Nanobody mutations against a flavodoxin family protein

The target is a flavodoxin family protein from Pseudomonadota.

Target sequence: MANPLHPGPTKTLLIVYHSMTGGTRQMAEAAAHGAAAEPAIRVRLLPAPAAQATDLLDADGYLFGTPENLAAMAGLMKDFFDRTYYPALDQINGRPYATLICAGSDGHNAARQVERIATGWRLKAVADPLIVCTHAQTLETILAPKVIGKD

Starting nanobody, numbered sequentially like the target: EVQLVESGGGLVQAGDSLRLSCTASGRDSSFLAMAWFRQAPGKEREFVSVIGRLNGRTDYADSVRGRFSISADSAKNTVYLQMNSLKPEDTAVYYCAVSWDWYPLGLTKPSEYDHWGQGTQVTVSS

The two are predicted to dock like this:
């Protein structure tokens, strides 16, 4: 029996992600960390292969995170949508969502693909997709010979 | 698939200390909570301690508060339980568990955990 002075969380945020090199995981974890500060929010952070339609039905809002690979969302993220689309259809209308994209140079096509699926679910976008482009040159580890010199 | 491996159990005398460790491995092992539970013979599995992987927050069962300390090494996906001032009542199989949930006022029930280790026996002689 639950403690009567413990009302429990009023809302659940589901974060579903796939990450190849860790960038999308970092974005998803940062979102989870920020949301975990809210006392009324249960945060559920799931890798895409582990997420099921019941997770969508049980949540009140969503973050979908994927890298852009070959101008598209990652295959395992697409698999999540393929497995869950029809079981959740017509049962999650109007729920809020946002998208997290980790891309090397663009990311807009992966974001559009997620948007088309979410539109089919009749979800409500509550923010523009967050697209973070990670470039090798930002690390400068390959092209930082000035620090080491020409030795 | 996620795998949890506990170690550090054994037979000790009342008043002694033990340190348990548990390492999570496998694909998608980014959990939000890591915890210890224990089960004495004939009893249900009970909560011992939890730590939030991203925020470092800890909680303890009243029966161990002040004697046990949970910590984590996020880089190694490893959680530790330092057990001091052990009592015969602490005798149990200790289980490591992880959850993809974070919940400010919860995570003390076994049903809230997604993956479990095989357990390590701790026996405290009087």
């Amino acid at each position: 029996m639950a403690n009567p002075l413990h009302p429990g969380p009023t809302k659940t945020l589901l974060i579903v992600y796939h990450s190849m090199t860790g960038g999308t995981r970092q974005m998803a974890e940062a979102a989870a960390h920020g949301a975990a500060a809210e006392p009324a929010i249960r945060v559920r952070l799931l890798p895409a292969p582990a997420a099921q339609a019941t997770d969508l039905l049980d949540a009140d809002g969503y973050l979908f995170g994927t890298p852009e690979n070959l101008a598209a969302m990652a295959g395992l993220m697409k698999d999540f949508f393929d497995r869950t689309y029809y079981p959740a259809l017509d049962q999650i209308n109007g729920r809020p969502y946002a998208t997290l994209i980790c891309a090397g140079s663009d990311g807009h096509n992966a974001a559009r693909q997620v948007e088309r699926i979410a539109t089919g679910w009749r979800l409500k976008a509550v923010a523009d997709p967050l697209i973070v482009c990670t470039h090798a040159q930002t690390l400068e580890t390959i092209l930082a010979p000035k620090v080491i010199g020409k030795d | 698939e996620v795998q949890l491996v506990e170690s550090g159990g054994g037979l000790v005398q009342a008043g002694d200390s033990l340190r348990l460790s548990c390492t999570a491995s496998g694909r998608d092992s980014s959990f939000l909570a890591m915890a210890w539970f224990r089960q004495a013979p004939g009893k249900e599995r009970e909560f011992v301690s939890v730590i939030g992987r991203l925020n470092g927050r800890t909680d303890y069962a009243d029966s161990v508060r002040g004697r046990f300390s949970i910590s984590a090494d996020s880089a190694k996906n490893t959680v530790y339980l330092q057990m001091n001032s052990l009592k015969p009542e602490d005798t149990a199989v200790y289980y490591c568990a992880v959850s993809w949930d974070w919940y400010p006022l919860g995570l003390t029930k076994p049903s809230e955990y997604d993956h479990w280790g095989q357990g390590t026996q701790v026996t405290v002689s009087s």

All structures and binding effects here are computed, and none is measured.

1. Ser30Asp/Tyr103Arg. In the binder's CDR1, Ser30 touches target Arg25 and hydrogen-bonds to Glu29, while Tyr103 in CDR3 rests on target Pro9 and Arg42. This sequence is predicted to bind more loosely, so the starting nanobody remains the working design. No reliable pose emerges, but either mutation could cause repulsion: Asp30 with target Glu29, or Arg103 with target Arg42.

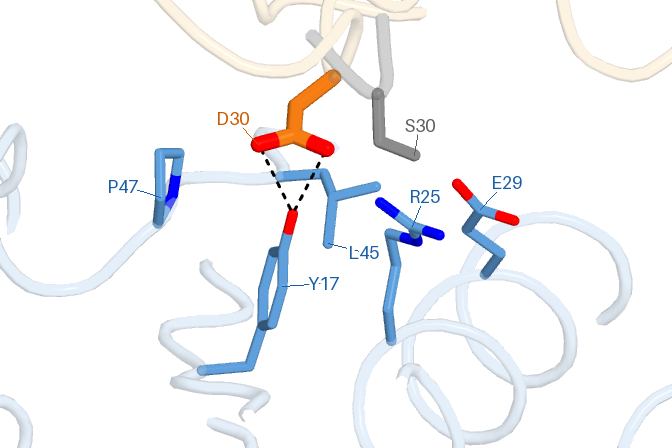
Ser30Asp near target Arg25 and Glu29, with the old side chain gray, the new one orange and target residues blue. Dashes in these pictures mark polar contacts in a single prediction; the discussion ignores those that don't recur across predictions.

2. Trp100Tyr/Asp101Ser, both in CDR3. Trp100 pairs backbones with target Leu45 and touches Leu45, Leu46, Pro47 and Ala50; Asp101 forms salt bridges with target Arg42 and Arg44. The computed verdict is strongly beneficial, and this becomes the working design. Tyr100 keeps the backbone bond and lies against target Arg44, Leu46 and Pro47, while Ser101 hydrogen-bonds to Arg44. Binder Asp28 and Glu112 gain salt bridges to target Arg25 and Arg42 respectively, though Ser30 loses its hydrogen bond. The smaller side chains may fit this target strand better, but neither earns the credit alone.

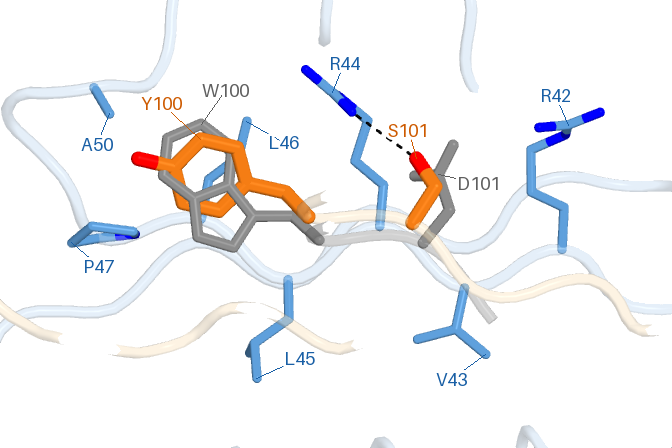
Trp100Tyr/Asp101Ser along target Arg42 to Pro47.

3. Trp102Ser. This CDR3 tryptophan touches target Ala36 and pairs backbones with Val43. Relative to the working design, the mutation makes the predicted interaction weaker and is dropped. Serine keeps the backbone pairing and adds a hydrogen bond to the same valine, but the Ala36 contact and the binder's Asp28 and Glu112 salt bridges disappear. A large ring probably fills the space between the target's helix and strand better.

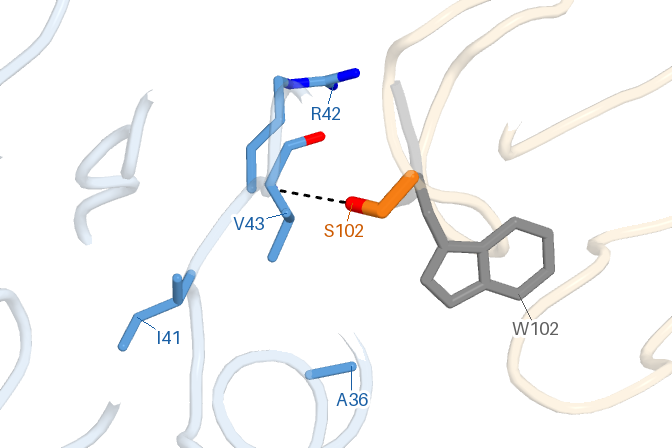
Trp102Ser beside target Ala36 and Val43.

4. Tyr103Lys/Asp114Trp. In the working design's CDR3, Tyr103 contacts target Thr10 and Arg42, and Asp114 pairs with target Arg44. The variant is expected to be far less able to bind and is set aside. There is no dependable pose to inspect. Adding a positive charge and removing a negative one plausibly both suit this arginine-bearing strand poorly.

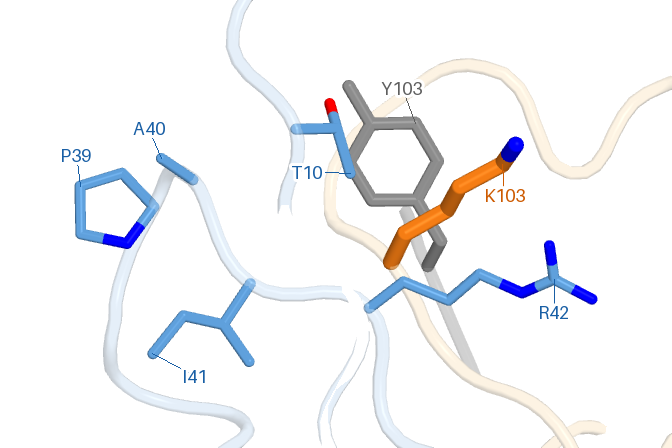
Tyr103Lys near target Thr10 and Arg42.

5. Tyr100Met/Tyr103Leu. Binder Tyr100 covers target Arg44, Leu46 and Pro47, and Tyr103 meets Thr10 and Arg42. This sequence binds more loosely in the model and is not kept. Met100 retains the backbone bond but packs only against target Leu46, Leu103 touches target Pro9 and Arg42, and binder Leu54 loses target Ala32. Losing the broad ring at 100 is a likely cost, though it isn't isolated.

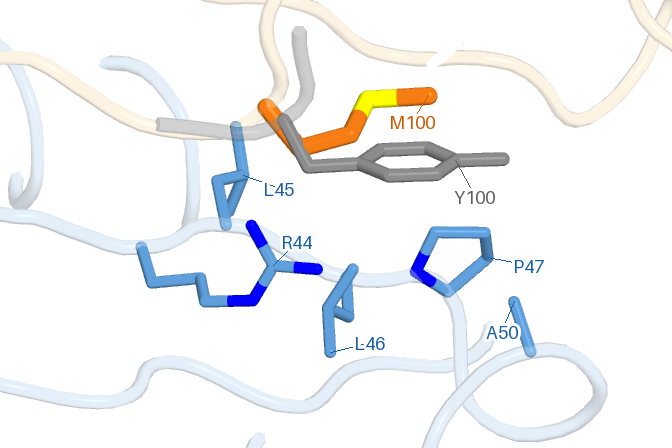
Tyr100Met beside target Arg44, Leu46 and Pro47.

6. Tyr100Leu/Glu112Asp. These replace the CDR3 ring lying on target Arg44, Leu46 and Pro47 and the CDR3 acid paired with target Arg42. The predicted verdict is strongly detrimental, so the working design stands. With no trustworthy pose, I can only infer that leucine covers the strand poorly, or that the shorter acid alters the loop's contacts.

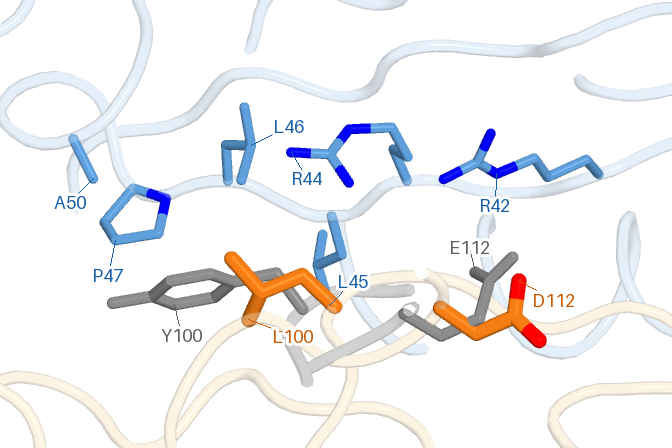
Tyr100Leu/Glu112Asp with target Arg42, Arg44, Leu46 and Pro47.

7. Arg53Tyr/Asp114Lys. Arg53 in CDR2 forms a salt bridge with target Glu29, as binder Asp114 does with target Arg44. Together the mutations make the modelled interaction much weaker, and both are discarded. The model settles on no convincing pose. Both charge pairs are removed, and I suspect the reversal at 114 most, since it would put lysine beside an arginine.

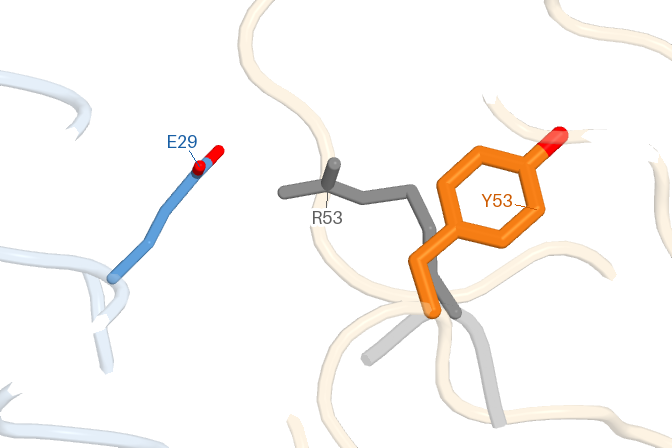
Arg53Tyr next to target Glu29.

8. Ser29Asn/Ser101Asp. Ser29 in CDR1 only grazes target Arg25, and binder Ser101 hydrogen-bonds to target Arg44. The variant is predicted to be less able to bind, so both serines stay. The backbone of Asn29 bonds to target Arg25, and Asp101 regains its salt bridges with Arg42 and Arg44. However, the binder's Asp28 and Glu112 bridges vanish, and Tyr100 loses target Pro47. Asp101 may compete with Glu112 for the same arginine, so its bridges need not be a net gain.

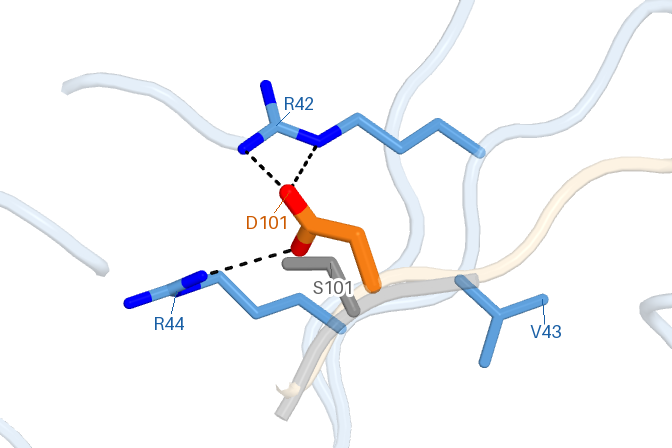
Ser101Asp beside target Arg42 and Arg44.

9. Ser30Leu. In the working design, this CDR1 serine sits against target Tyr17 and Leu45. The new sequence is predicted to bind more tightly and becomes the working design. Leucine keeps both contacts and also reaches target Arg25 and Glu29, although the binder's Glu112 salt bridge is lost. It probably fills a largely nonpolar gap between strands and helix, using the carbon stretches of those charged side chains as walls.

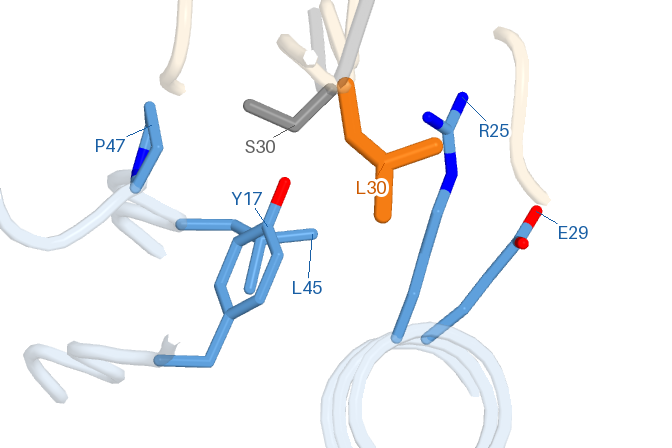
Ser30Leu among target Tyr17, Arg25, Glu29 and Leu45.

10. Arg53Thr/Trp102Tyr. Binder Arg53 pairs with target Glu29 but also lies near the like-charged Arg25; binder Trp102 pairs backbones with target Val43. The computed verdict is inconsequential, and neither mutation is kept. Thr53 makes no lasting contact, while Tyr102 holds the backbone bond and touches target Ala36. The attraction and repulsion at 53 may roughly cancel, and another aromatic seems acceptable at 102, though opposing effects could be hidden.

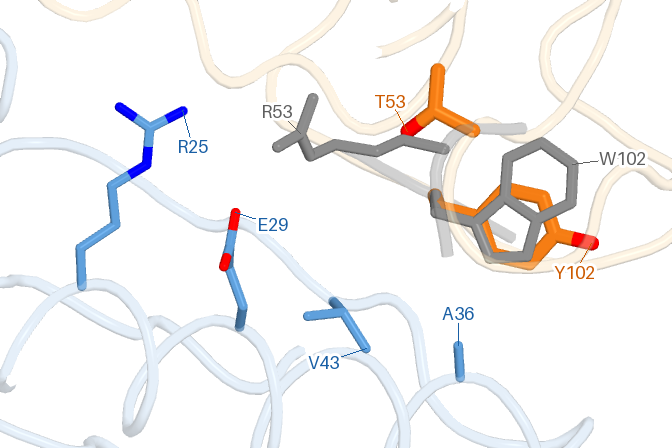
Trp102Tyr/Arg53Thr with target Arg25, Glu29, Ala36 and Val43.

11. Pro104Ile. This CDR3 proline rests on Pro39 in a target loop. The mutation leaves the predicted interaction neither stronger nor weaker, so proline stays. Isoleucine makes the same contact, and the binder's Glu112 bridge to target Arg42 returns. Either nonpolar side chain apparently serves here.

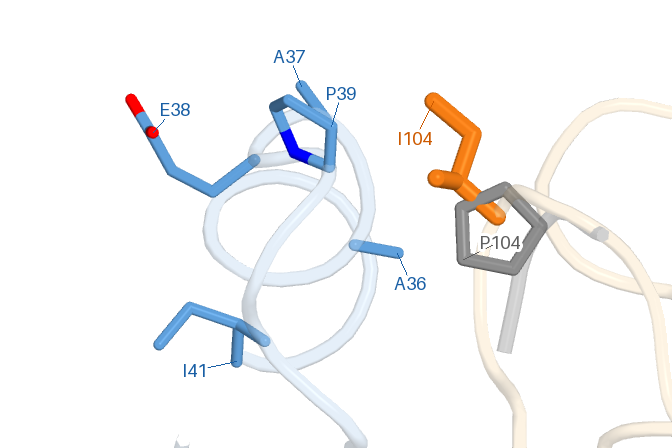
Pro104Ile against target Pro39.

12. Ser29Ile/Arg53Asn. Binder Ser29 brushes target Arg25, and binder Arg53 sits between that arginine and its salt-bridge partner, target Glu29. The variant is expected to be much less able to bind and is rejected. No credible pose is found, and the old contacts don't explain so large a drop, since design 10 tolerates losing Arg53. Either newcomer might disturb the shape of its loop.

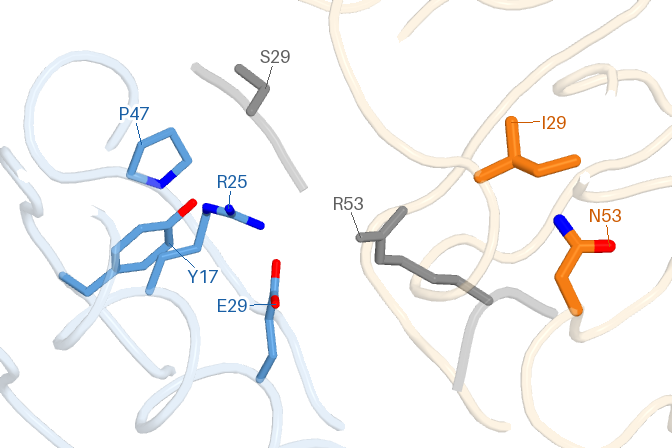
Arg53Asn/Ser29Ile near target Arg25 and Glu29.

13. Asn55Leu/Leu105Phe. Asn55 in CDR2 has no consistent target contact, and Leu105 in CDR3 touches target His6. Predicted binding is about as tight as before, and the working design is unchanged. Leu55 reaches target His33 and Ala36, binder Leu54 also gains Ala36, and Phe105 still meets His6. These additions may be too peripheral to matter.

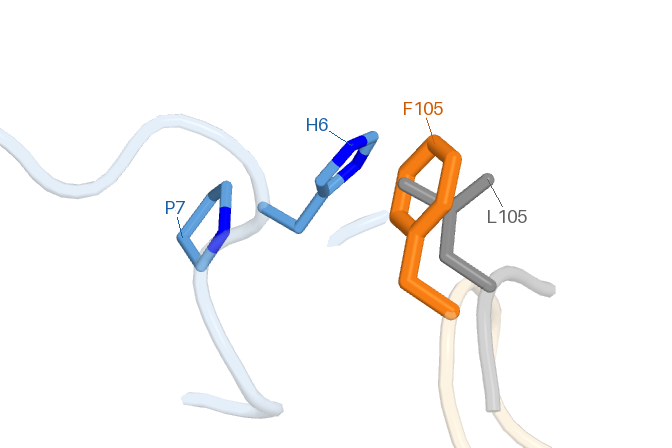
Leu105Phe beside target His6 and Pro7.

14. Leu54Ser/Asp114Tyr. Leu54 in CDR2 lies on Ala32 and His33 of the target helix, and binder Asp114 pairs with target Arg44. The modelled verdict is strongly detrimental, and neither mutation is adopted. The pose is too uncertain to read, but losing either the nonpolar cover or the salt bridge could be responsible. Every design replacing Asp114 fares very poorly, although each carries a second mutation.

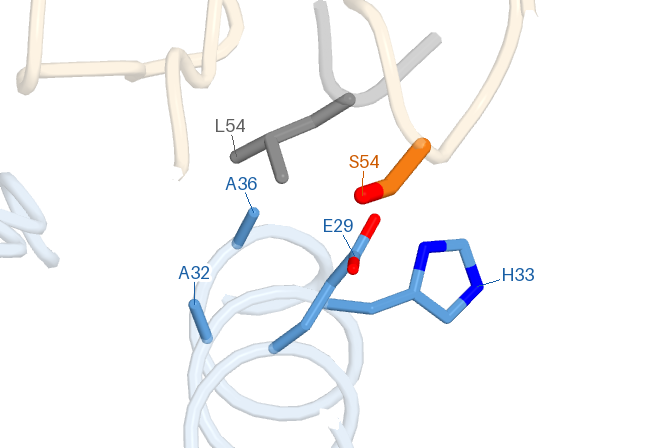
Leu54Ser facing target Ala32 and His33.

15. Asp28Glu/Leu105Phe. Asp28 in CDR1 now only skims target Tyr17, Ser19, Arg25 and Pro47, while binder Leu105 touches target His6. The predicted interaction is essentially unchanged, so the pair is not carried forward. Glu28 leans on target Pro47, and Phe105 keeps the His6 contact. A slightly longer acid seems to offer little here.

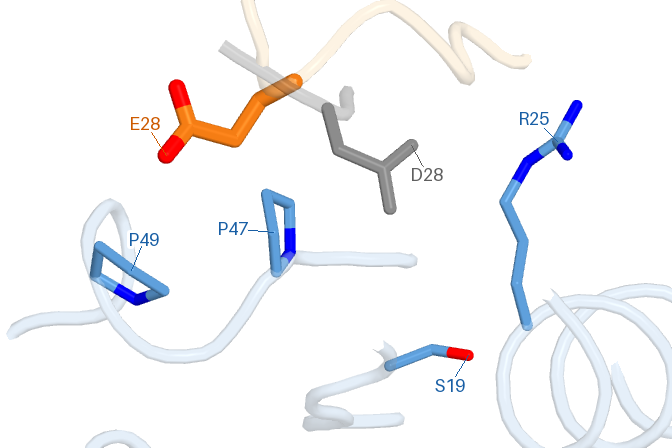
Asp28Glu near target Arg25 and Pro47.

16. Asp28Tyr/Tyr103Ser. Binder Asp28 has just those glancing contacts, and binder Tyr103 currently rests on target Pro9. The variant is predicted to be better able to bind and becomes the working design. Tyr28 lies against target Pro47 and Pro49, and Ser103 touches target Arg42. Binder Pro104 gains target Ile41, and Glu112 again pairs with Arg42. Aromatic rings pack well on prolines, and the small serine may let CDR3 settle closer, but the two effects can't be separated.

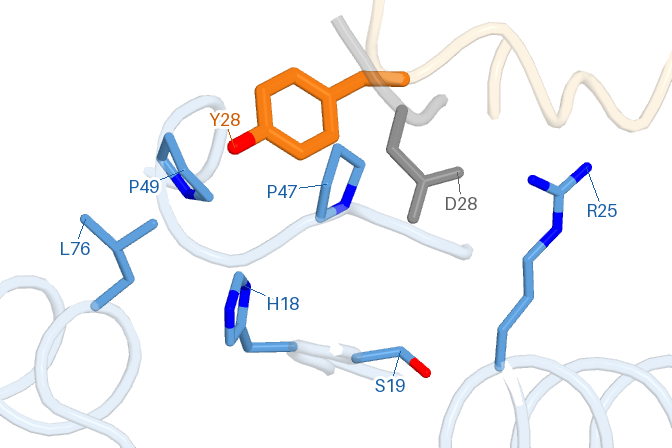
Asp28Tyr beside target Pro47 and Pro49.

The best overall is design 16, carrying Asp28Tyr/Ser30Leu/Trp100Tyr/Asp101Ser/Tyr103Ser. It has a confidently modelled interface and is predicted to bind far better than the starting nanobody.

Final sequence: EVQLVESGGGLVQAGDSLRLSCTASGRYSLFLAMAWFRQAPGKEREFVSVIGRLNGRTDYADSVRGRFSISADSAKNTVYLQMNSLKPEDTAVYYCAVSYSWSPLGLTKPSEYDHWGQGTQVTVSS

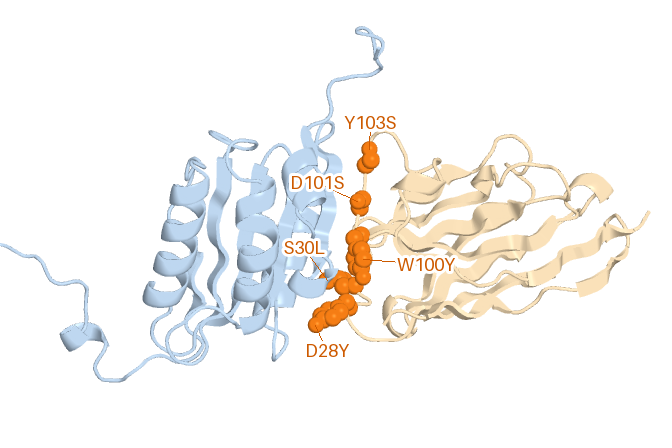
The final complex, with the target pale blue, the binder pale orange and the mutated side chains as orange spheres.

For this target, the predictions favor a CDR3 that runs along the Arg42 to Pro47 strand, with binder positions 100 and 102 pairing backbones with target Leu45 and Val43. The preferred binder side chains are tyrosine at 100, an aromatic at 102, and small neutral serines at 101 and 103, with Glu112 and Asp114 meeting target Arg42 and Arg44.

Around that strand, the predictions favor nonpolar packing. Binder Leu30, the only gain isolated by a single mutation, fits between target Leu45 and the helix. Binder Tyr28 covers target Pro47 and Pro49, Leu32 meets target Val43 and Leu45, and Leu54 lies on target Ala32 and His33. Binder positions 55, 104 and 105 look tolerant of the nonpolar swaps tried, while 53 gives mixed results.

The clearest thing to avoid is shrinking binder Trp102 to serine. Paired mutations also argue against replacing Asp114, a positive charge at 103, an acid at 30 or 101, and a nonaromatic side chain at 100.